# A nanobody against the strand and helices of a Halomonas DUF4325 protein

The surface this nanobody comes to cover on the DUF4325 domain-containing protein from Halomonas consists of a beta strand, the short loop after it and the neighbouring helices. It mixes lysines and glutamines with aliphatic side chains.

The target, possibly one domain of a larger protein: MTKTLKYKGSLANRNTAAQERHQIEELAYKGEQVVLDYSEVSSLSGSYADELFGVFTQRHGAQALKSTLKVKGASQAVAHAIGQAIQQRMKAHAA

The starting nanobody (VHH): QVQLQESGGGLVQAGGSLRLSCAASGSTVSSNNMGWYRQAPGKQRELLASINSVGRINYADSVKDRFTISRDNAKNTVYLQINSLKPEDTAVYYCNSIPDLGGPPSDPYWGQGTQVTVSS

The two are predicted to dock like this:
Amino acid sequence: MTKTLKYKGSLANRNTAAQERHQIEELAYKGEQVVLDYSEVSSLSGSYADELFGVFTQRHGAQALKSTLKVKGASQAVAHAIGQAIQQRMKAHAA
Amino acid sequence: QVQLQESGGGLVQAGGSLRLSCAASGSTVSSNNMGWYRQAPGKQRELLASINSVGRINYADSVKDRFTISRDNAKNTVYLQINSLKPEDTAVYYCNSIPDLGGPPSDPYWGQGTQVTVSS
Repeated sequence: MTKTLKYKGSLANRNTAAQERHQIEELAYKGEQVVLDYSEVSSLSGSYADELFGVFTQRHGAQALKSTLKVKGASQAVAHAIGQAIQQRMKAHAA
Repeated sequence: QVQLQESGGGLVQAGGSLRLSCAASGSTVSSNNMGWYRQAPGKQRELLASINSVGRINYADSVKDRFTISRDNAKNTVYLQINSLKPEDTAVYYCNSIPDLGGPPSDPYWGQGTQVTVSS
């Protein structure tokens, strides 16, 4: 039902983010909810945030993001990067 | 709705200290990711310190030995103790709040800021 994935350190590689997004999409397809535990994540690059959260939002919508994916324990910088990535993709599609 | 009010700024001599306060209404500081930023004229807004709902505290390297963030849940208030102040710490200091939960995007809530001026 719910799967928790824990991460540490710097999350910066866009290709890694795409692989993680794919894994999350597969879990969501099976009806699972995913919690990303970022309590030990020191940094999250804009490109990583965009590929994982931004592209997820573009492909599936904000409601699907909310129902599928939860982030726990993020720092301010990380939380801000996530929100910016989501908002930028929502803005681009509203046009 | 969430409102944040900063206070405690003012004019202080170099080497002095101030305690900034961020009082929140419309949400609980213990369930949010609370941050302190500053912005000097002509510079970008800079994250200084943060505390989230699980108690994780982070500091910018530039201030981590002089600034201390703390939280009083009973008063729904977050503090920033700023010590050993230098003229280059002169800026408007802002508090913000980001929900510490996943789900749809949520813009940060910002206070109006409090001016800190450090004279030599």

Numbering runs sequentially along each chain, without an antibody scheme. Every structure and binding outcome here is computed, not measured. Each variant is made from, and compared with, the best design so far, which I call the incumbent. Mutations are always in the binder.

## Across the three CDR loops

The starting nanobody cannot be placed reliably on the target, so its residues have no contacts to report.

The first variant combines Ile98Tyr and Asp100Ile in CDR3. The predicted outcome for engagement of the target is a loss. Adding a ring and removing a charge leaves the placement uncertain, and neither mutation is kept.

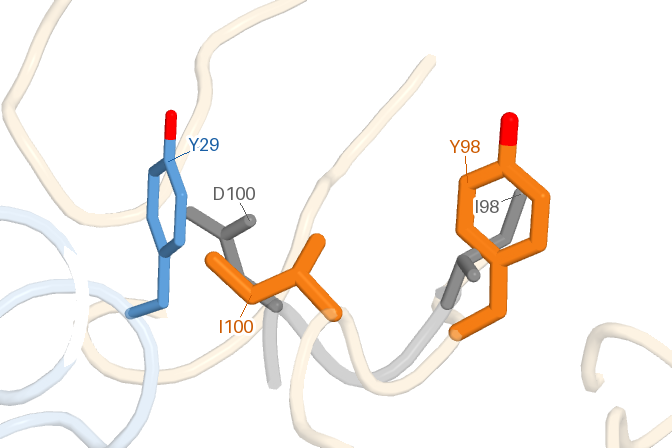
Ile98Tyr and Asp100Ile near target Tyr29, with the old binder laid onto the new pose, old side chains gray, new ones orange and target residues blue. Here and below, any dashes link polar atoms that lie close in one sampled model; some don't hold up in repeat predictions, and the text doesn't count them.

Next come Asn33Thr in CDR1 and Gly103Lys in CDR3; binding drops, per the model. With no dependable pose, the cost of the branched threonine cannot be separated from that of the added charge.

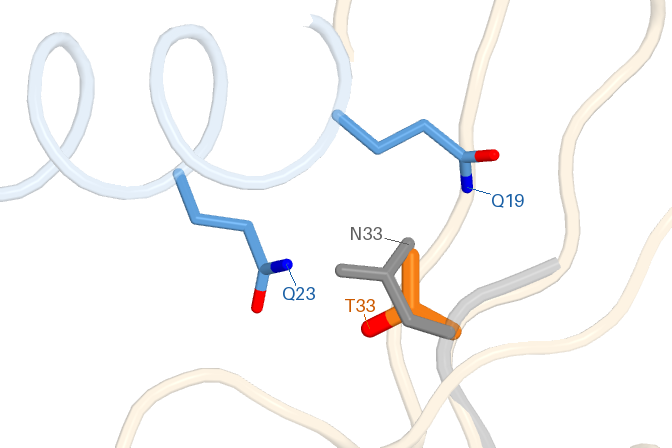
Asn33Thr with target Gln19 and Gln23.

Arg56Met removes a charge from CDR2, while Asn96His puts a ring at the base of CDR3. As a result, predicted affinity decreases. The complex remains too uncertain to suggest why.

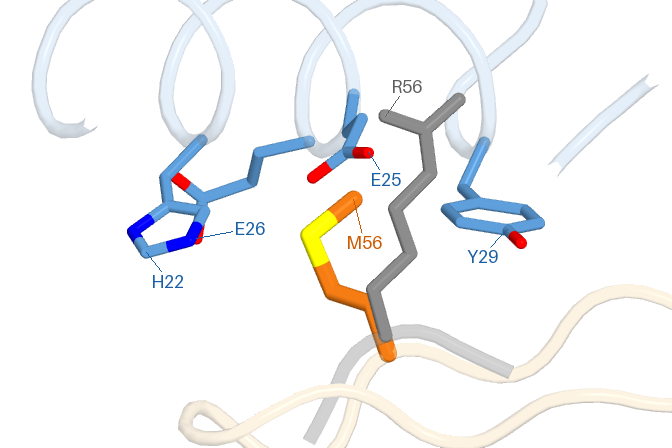
Arg56Met with target His22, Glu25, Glu26 and Tyr29.

Gly35Leu and Gly103Asp give side chains to glycines in CDR1 and CDR3. The modelled outcome is a loss. Replacing glycines can crowd a fold or restrict a loop, but no reliable pose supports either explanation.

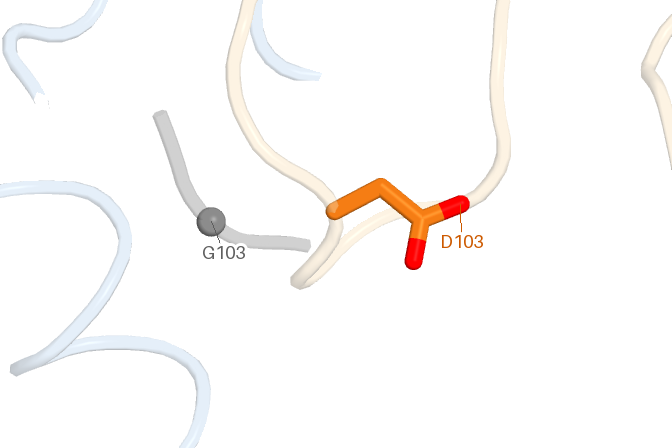
Gly103Asp, with no target residue close enough to draw.

Another variant pairs Gly35Met with Asp107Asn, which neutralizes a CDR3 acid; computed binding falls. Both variants that enlarge position 35 lose, though neither tests it alone or docks convincingly.

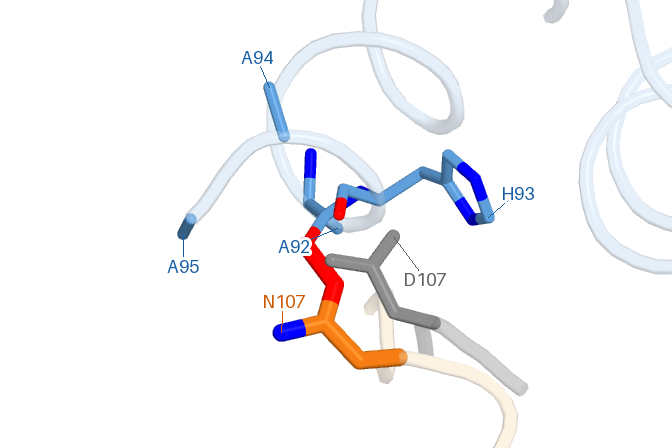
Asp107Asn with target Ala92, His93, Ala94 and Ala95.

Gly103Arg alone puts a long cationic side chain into CDR3. Expected affinity decreases. This time the loss belongs to one mutation, but there is still no trustworthy interface to explain it.

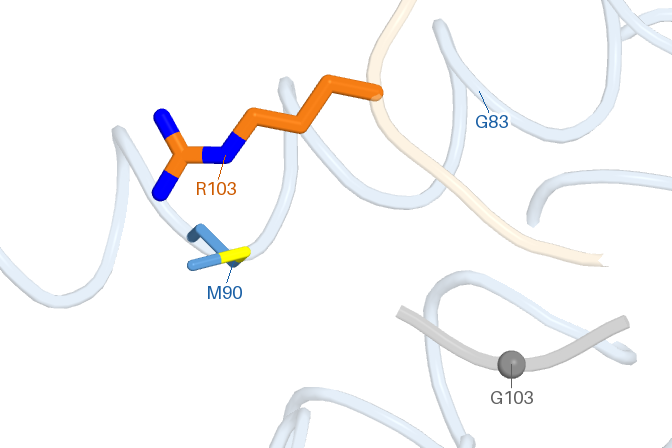
Gly103Arg with target Gly83 and Met90.

Met34Phe brings an aromatic ring to CDR1, and Gly102Ser a small polar group to CDR3. The predicted effect on engagement is a loss. The placement stays unresolved.

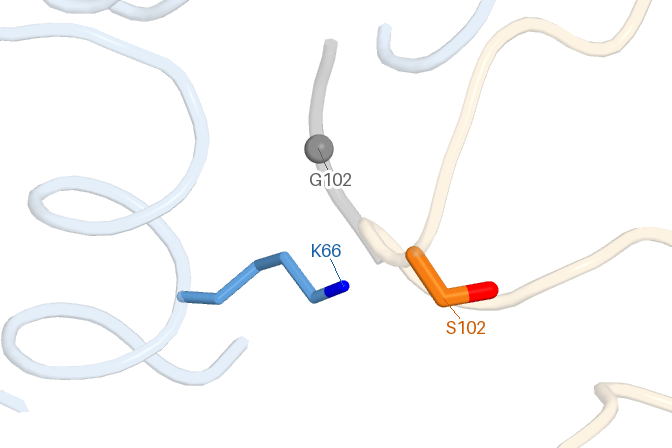
Gly102Ser with target Lys66.

Ile98Leu moves the branch point of a hydrophobic CDR3 side chain; binding drops in the model. No clear pose emerges, and the starting sequence is still the incumbent.

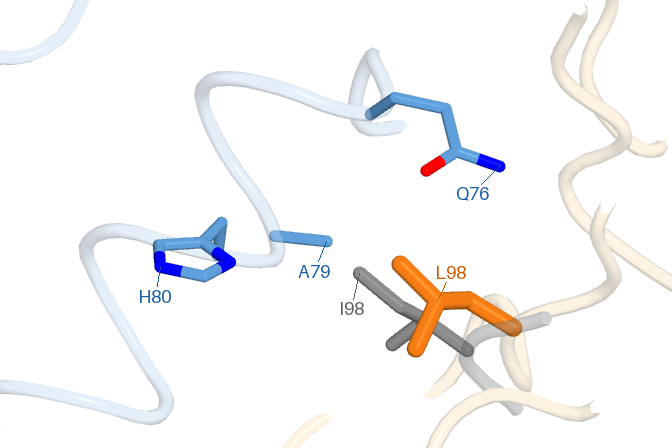
Ile98Leu with target Gln76, Ala79 and His80.

Val54Arg swaps a small hydrophobic CDR2 residue for a long charged one. As a result, predicted affinity increases greatly, and this variant becomes the incumbent. The nanobody now has a defined pose, yet Arg54 makes no consistent contact with the target. The contacts do not explain the gain, which may be indirect.

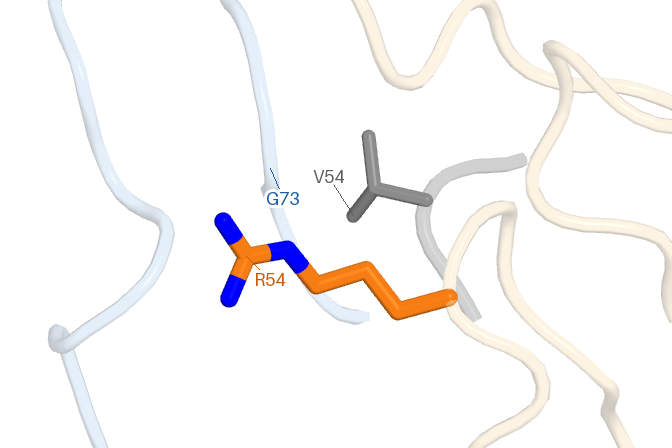
Val54Arg with target Gly73.

## CDR3 and the target strand

Ile98Leu now comes with Gly102Tyr. In the incumbent, Ile98 rests against target Gln76 and Ala79, while Gly102 only grazes target Lys70, Val71 and Lys72. The predicted outcome is an improvement, and both mutations are carried forward.

Leu98 keeps the same partners. Tyr102 forms a backbone-to-backbone hydrogen bond with target Val71 and lies against Val71 and Ala79. The pose shifts, bringing binder Leu47, Ser50 and Leu101 against target Ala77, Gln76 and Lys70, respectively, while binder Gly103 gives up its own backbone bond to Val71. Tyrosine plausibly helps by covering nonpolar surface between strand and helix. Still, neither mutation can take sole credit, since Ile98Leu is tested alone only in the starting background.

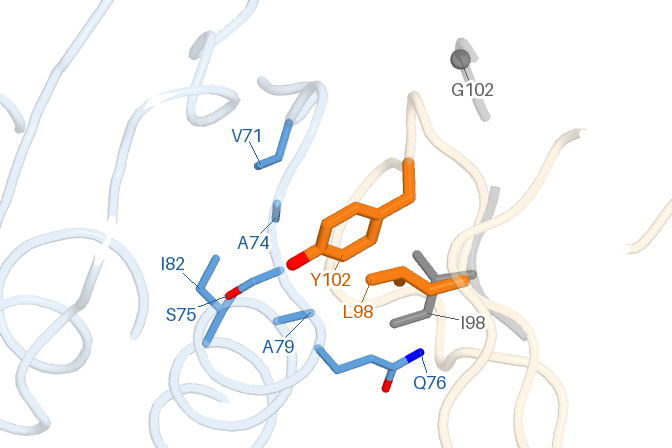
Gly102Tyr and Ile98Leu with target Val71, Gln76, Ala79 and Ile82.

The next variant combines Asp100Asn and Tyr102Arg. Asp100 has a salt bridge to target Lys72 and a backbone bond to target Gly73, and Tyr102 sits as just described. Binding drops sharply, per the model, and the incumbent stays. The variant has no reliable pose. Removing an acid and adding a base beside two target lysines probably makes a poor electrostatic match, and losing the ring may add to the cost.

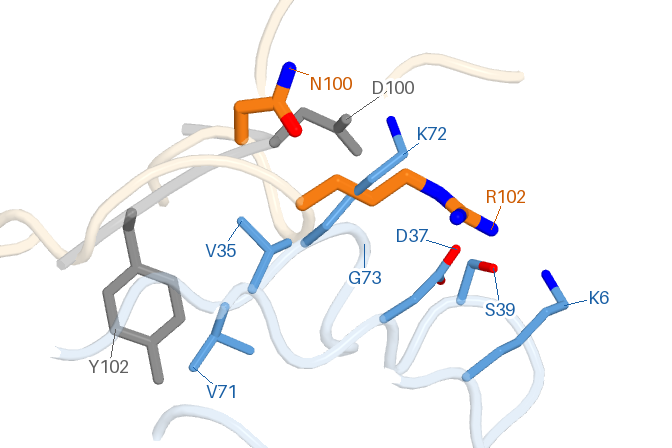
Tyr102Arg and Asp100Asn laid onto the earlier pose, with target Val35, Val71, Lys72 and Gly73.

Gly103Arg returns, now at a glycine that lightly brushes target Leu69 and Lys70. Predicted affinity roughly holds, and the mutation is not kept. The arginine lies against Lys70, so added contact may be offset by repulsion between like charges. Its predicted loss in the starting sequence shows how much the background matters.

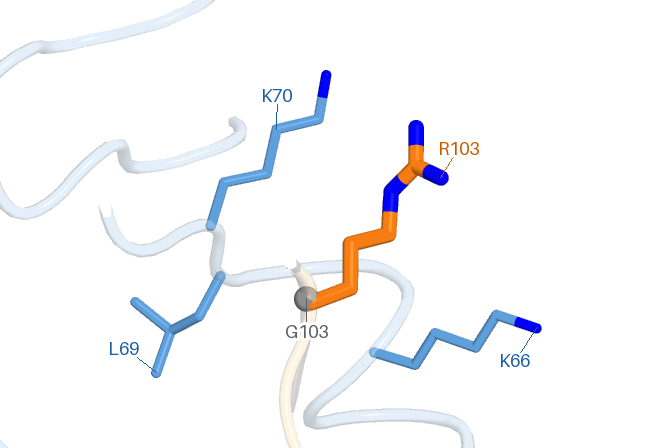
Gly103Arg with target Lys66, Leu69 and Lys70.

## CDR2 and the far side of CDR3

Asn58Ser in CDR2 and Asp107Glu in CDR3 change two residues that have no persistent target contact. The computed outcome is an improvement, making this the incumbent. Ser58 still contacts nothing steadily, Glu107 just reaches target Lys70, and binder Pro104 leaves target Phe53. A longer acid could favor the lysine-rich strand, but so faint a contact explains little, and the two mutations are not separated.

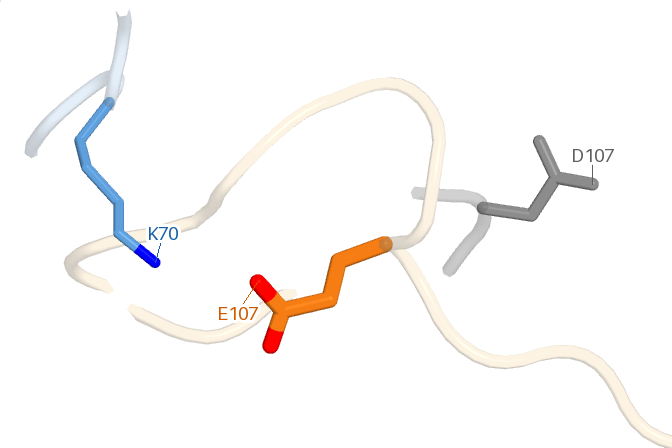
Asp107Glu with target Lys70.

Pro105Leu replaces a proline that skims target Ala62, Leu65, Lys66 and Ile86; modelled binding falls steeply, so proline stays. The leucine settles against Ala62 and Leu65, but neighbouring binder Pro104 loses target Ile82. The proline ring probably holds the loop in a shape worth more than the extra hydrophobic contact.

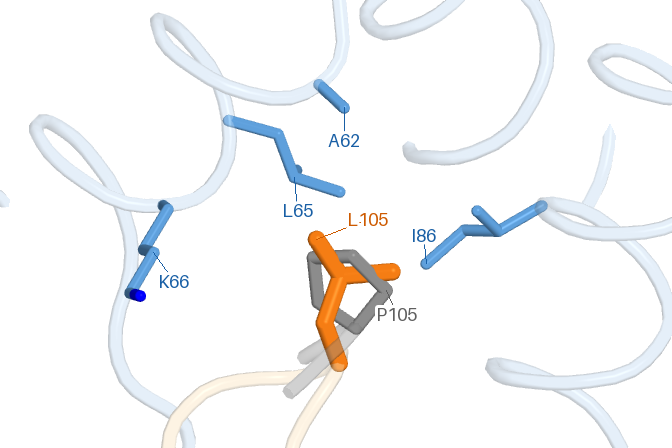
Pro105Leu with target Ala62, Leu65, Lys66 and Ile86.

Ser106Ile alters a residue in only glancing contact with target Lys66. As a result, expected affinity decreases greatly, and serine is retained. Ile106 finds no steady partner, and the interface rearranges. Binder Pro104 picks up target Phe53 and Leu65, but binder Tyr37 and Arg45 both lose target His80, and binder Leu98 loses target Gln76. A bulky, branched residue here seems to reshape CDR3 at the expense of the helix contacts.

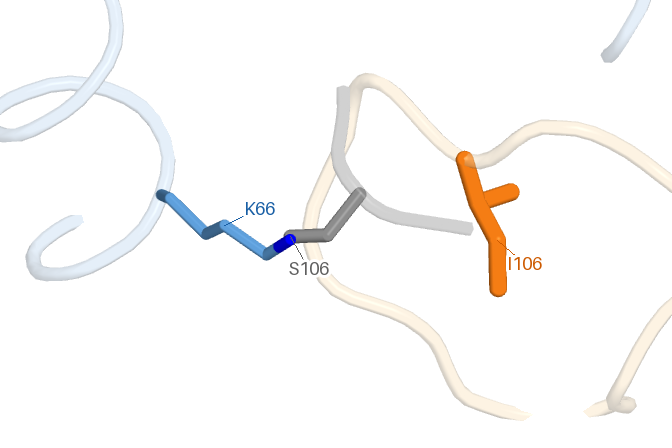
Ser106Ile with target Lys66.

## Around target Lys72

Asp100Glu is paired with Ser106Ile, changing both the acid that bridges to target Lys72 and the serine beside target Lys66. The predicted outcome is a large loss, and both are discarded. Glu100 keeps the backbone bond to target Gly73 but lacks the salt bridge, Ile106 again has no partner, and the contacts with target His80 vanish again. Glutamate may be too long here, but Ser106Ile is very costly alone, so the loss cannot be pinned on Asp100Glu.

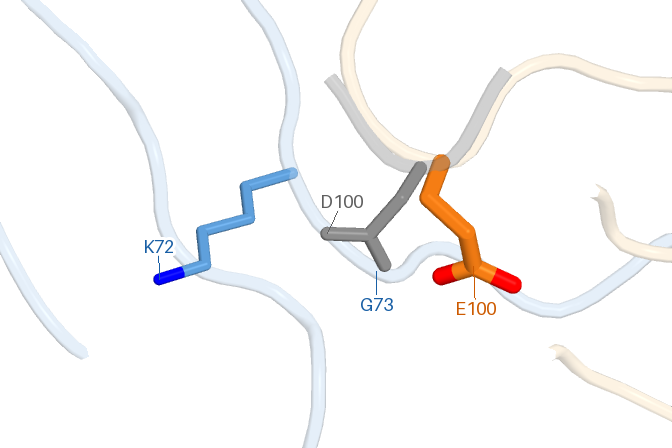
Asp100Glu with target Lys72 and Gly73.

Leu101Phe and Pro104Lys change two nonpolar contacts: Leu101 lies across target Val35, Lys70 and Lys72, and Pro104 nestles against target Val71, Ile82 and Ile86. Binding drops heavily, per the model, and the incumbent stands.

In a shifted pose, Phe101 bonds to the backbone of target Val71 and contacts Val71, Ala79 and Ile82, much as Tyr102 does in the incumbent. Lys104 retains only target Ile86, and the framework loses its hold on target His80. A charge is probably unwelcome on that hydrophobic patch, and the larger ring may pull the loop out of register.

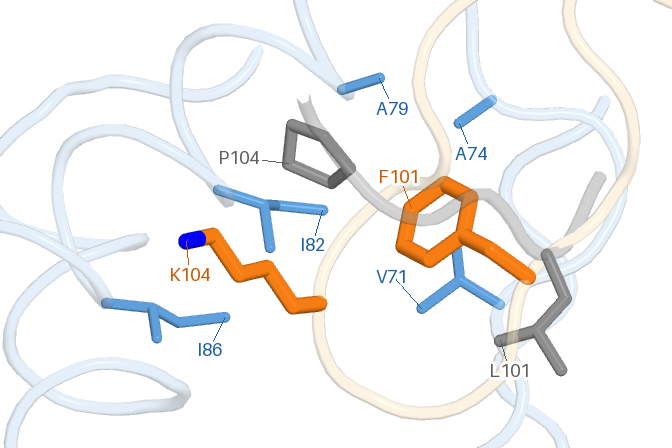
Leu101Phe and Pro104Lys with target Val71, Ala79, Ile82 and Ile86.

Leu101Tyr changes only the leucine spanning target Val35, Lys70 and Lys72. Predicted affinity decreases, so leucine stays. Tyr101 keeps Val35 and Lys70 but loses Lys72, and the salt bridge from binder Asp100 to that lysine disappears too. Leucine may support the lysine's aliphatic stem and so position its charged tip. Neither aromatic replacement preserves that contact.

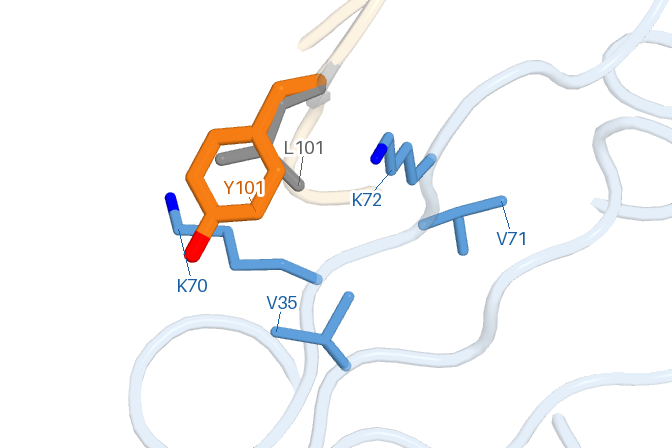
Leu101Tyr with target Val35, Lys70, Val71 and Lys72.

## The whole interface

The best design overall carries Val54Arg, Asn58Ser, Ile98Leu, Gly102Tyr and Asp107Glu. It has a confidently modelled interface and is predicted to bind far better than the start.

Its sequence: QVQLQESGGGLVQAGGSLRLSCAASGSTVSSNNMGWYRQAPGKQRELLASINSRGRISYADSVKDRFTISRDNAKNTVYLQINSLKPEDTAVYYCNSLPDLYGPPSEPYWGQGTQVTVSS

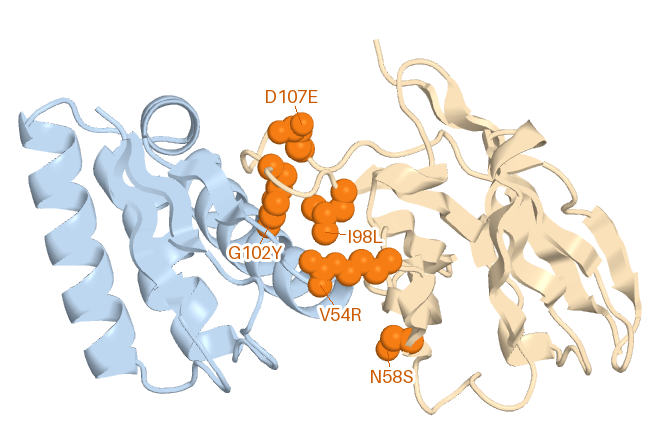
The final complex, with the target pale blue, the binder pale orange and side chains that differ from the start as orange spheres.

The predictions favor a CDR3 that pairs its backbone with target Val71 and Gly73 through binder positions 102 and 100. The preferred side chains are aspartate at 100 for target Lys72, leucine at 101 across target Val35 and the lysine stems, tyrosine at 102 over target Val71 and Ala79, and proline at 104 against target Val71, Ile82 and Ile86.

On the helix, they favor surrounding target Gln76 with hydrogen bonds from binder Tyr37, Asn96 and the Asn33 backbone, with Leu47, Ser50 and Leu98 packed around it. The framework extends this grip, with Tyr37 and the Arg45 backbone meeting target His80, and Gln44 bonding to target Gln84.

They also favor Arg54, Pro105 and Ser106 in the binder, although these make little or no direct contact. They disfavor an aromatic ring at 101 and bulky hydrophobic residues at 105 or 106, and no variant adding positive charge at 102 through 104 improves predicted binding.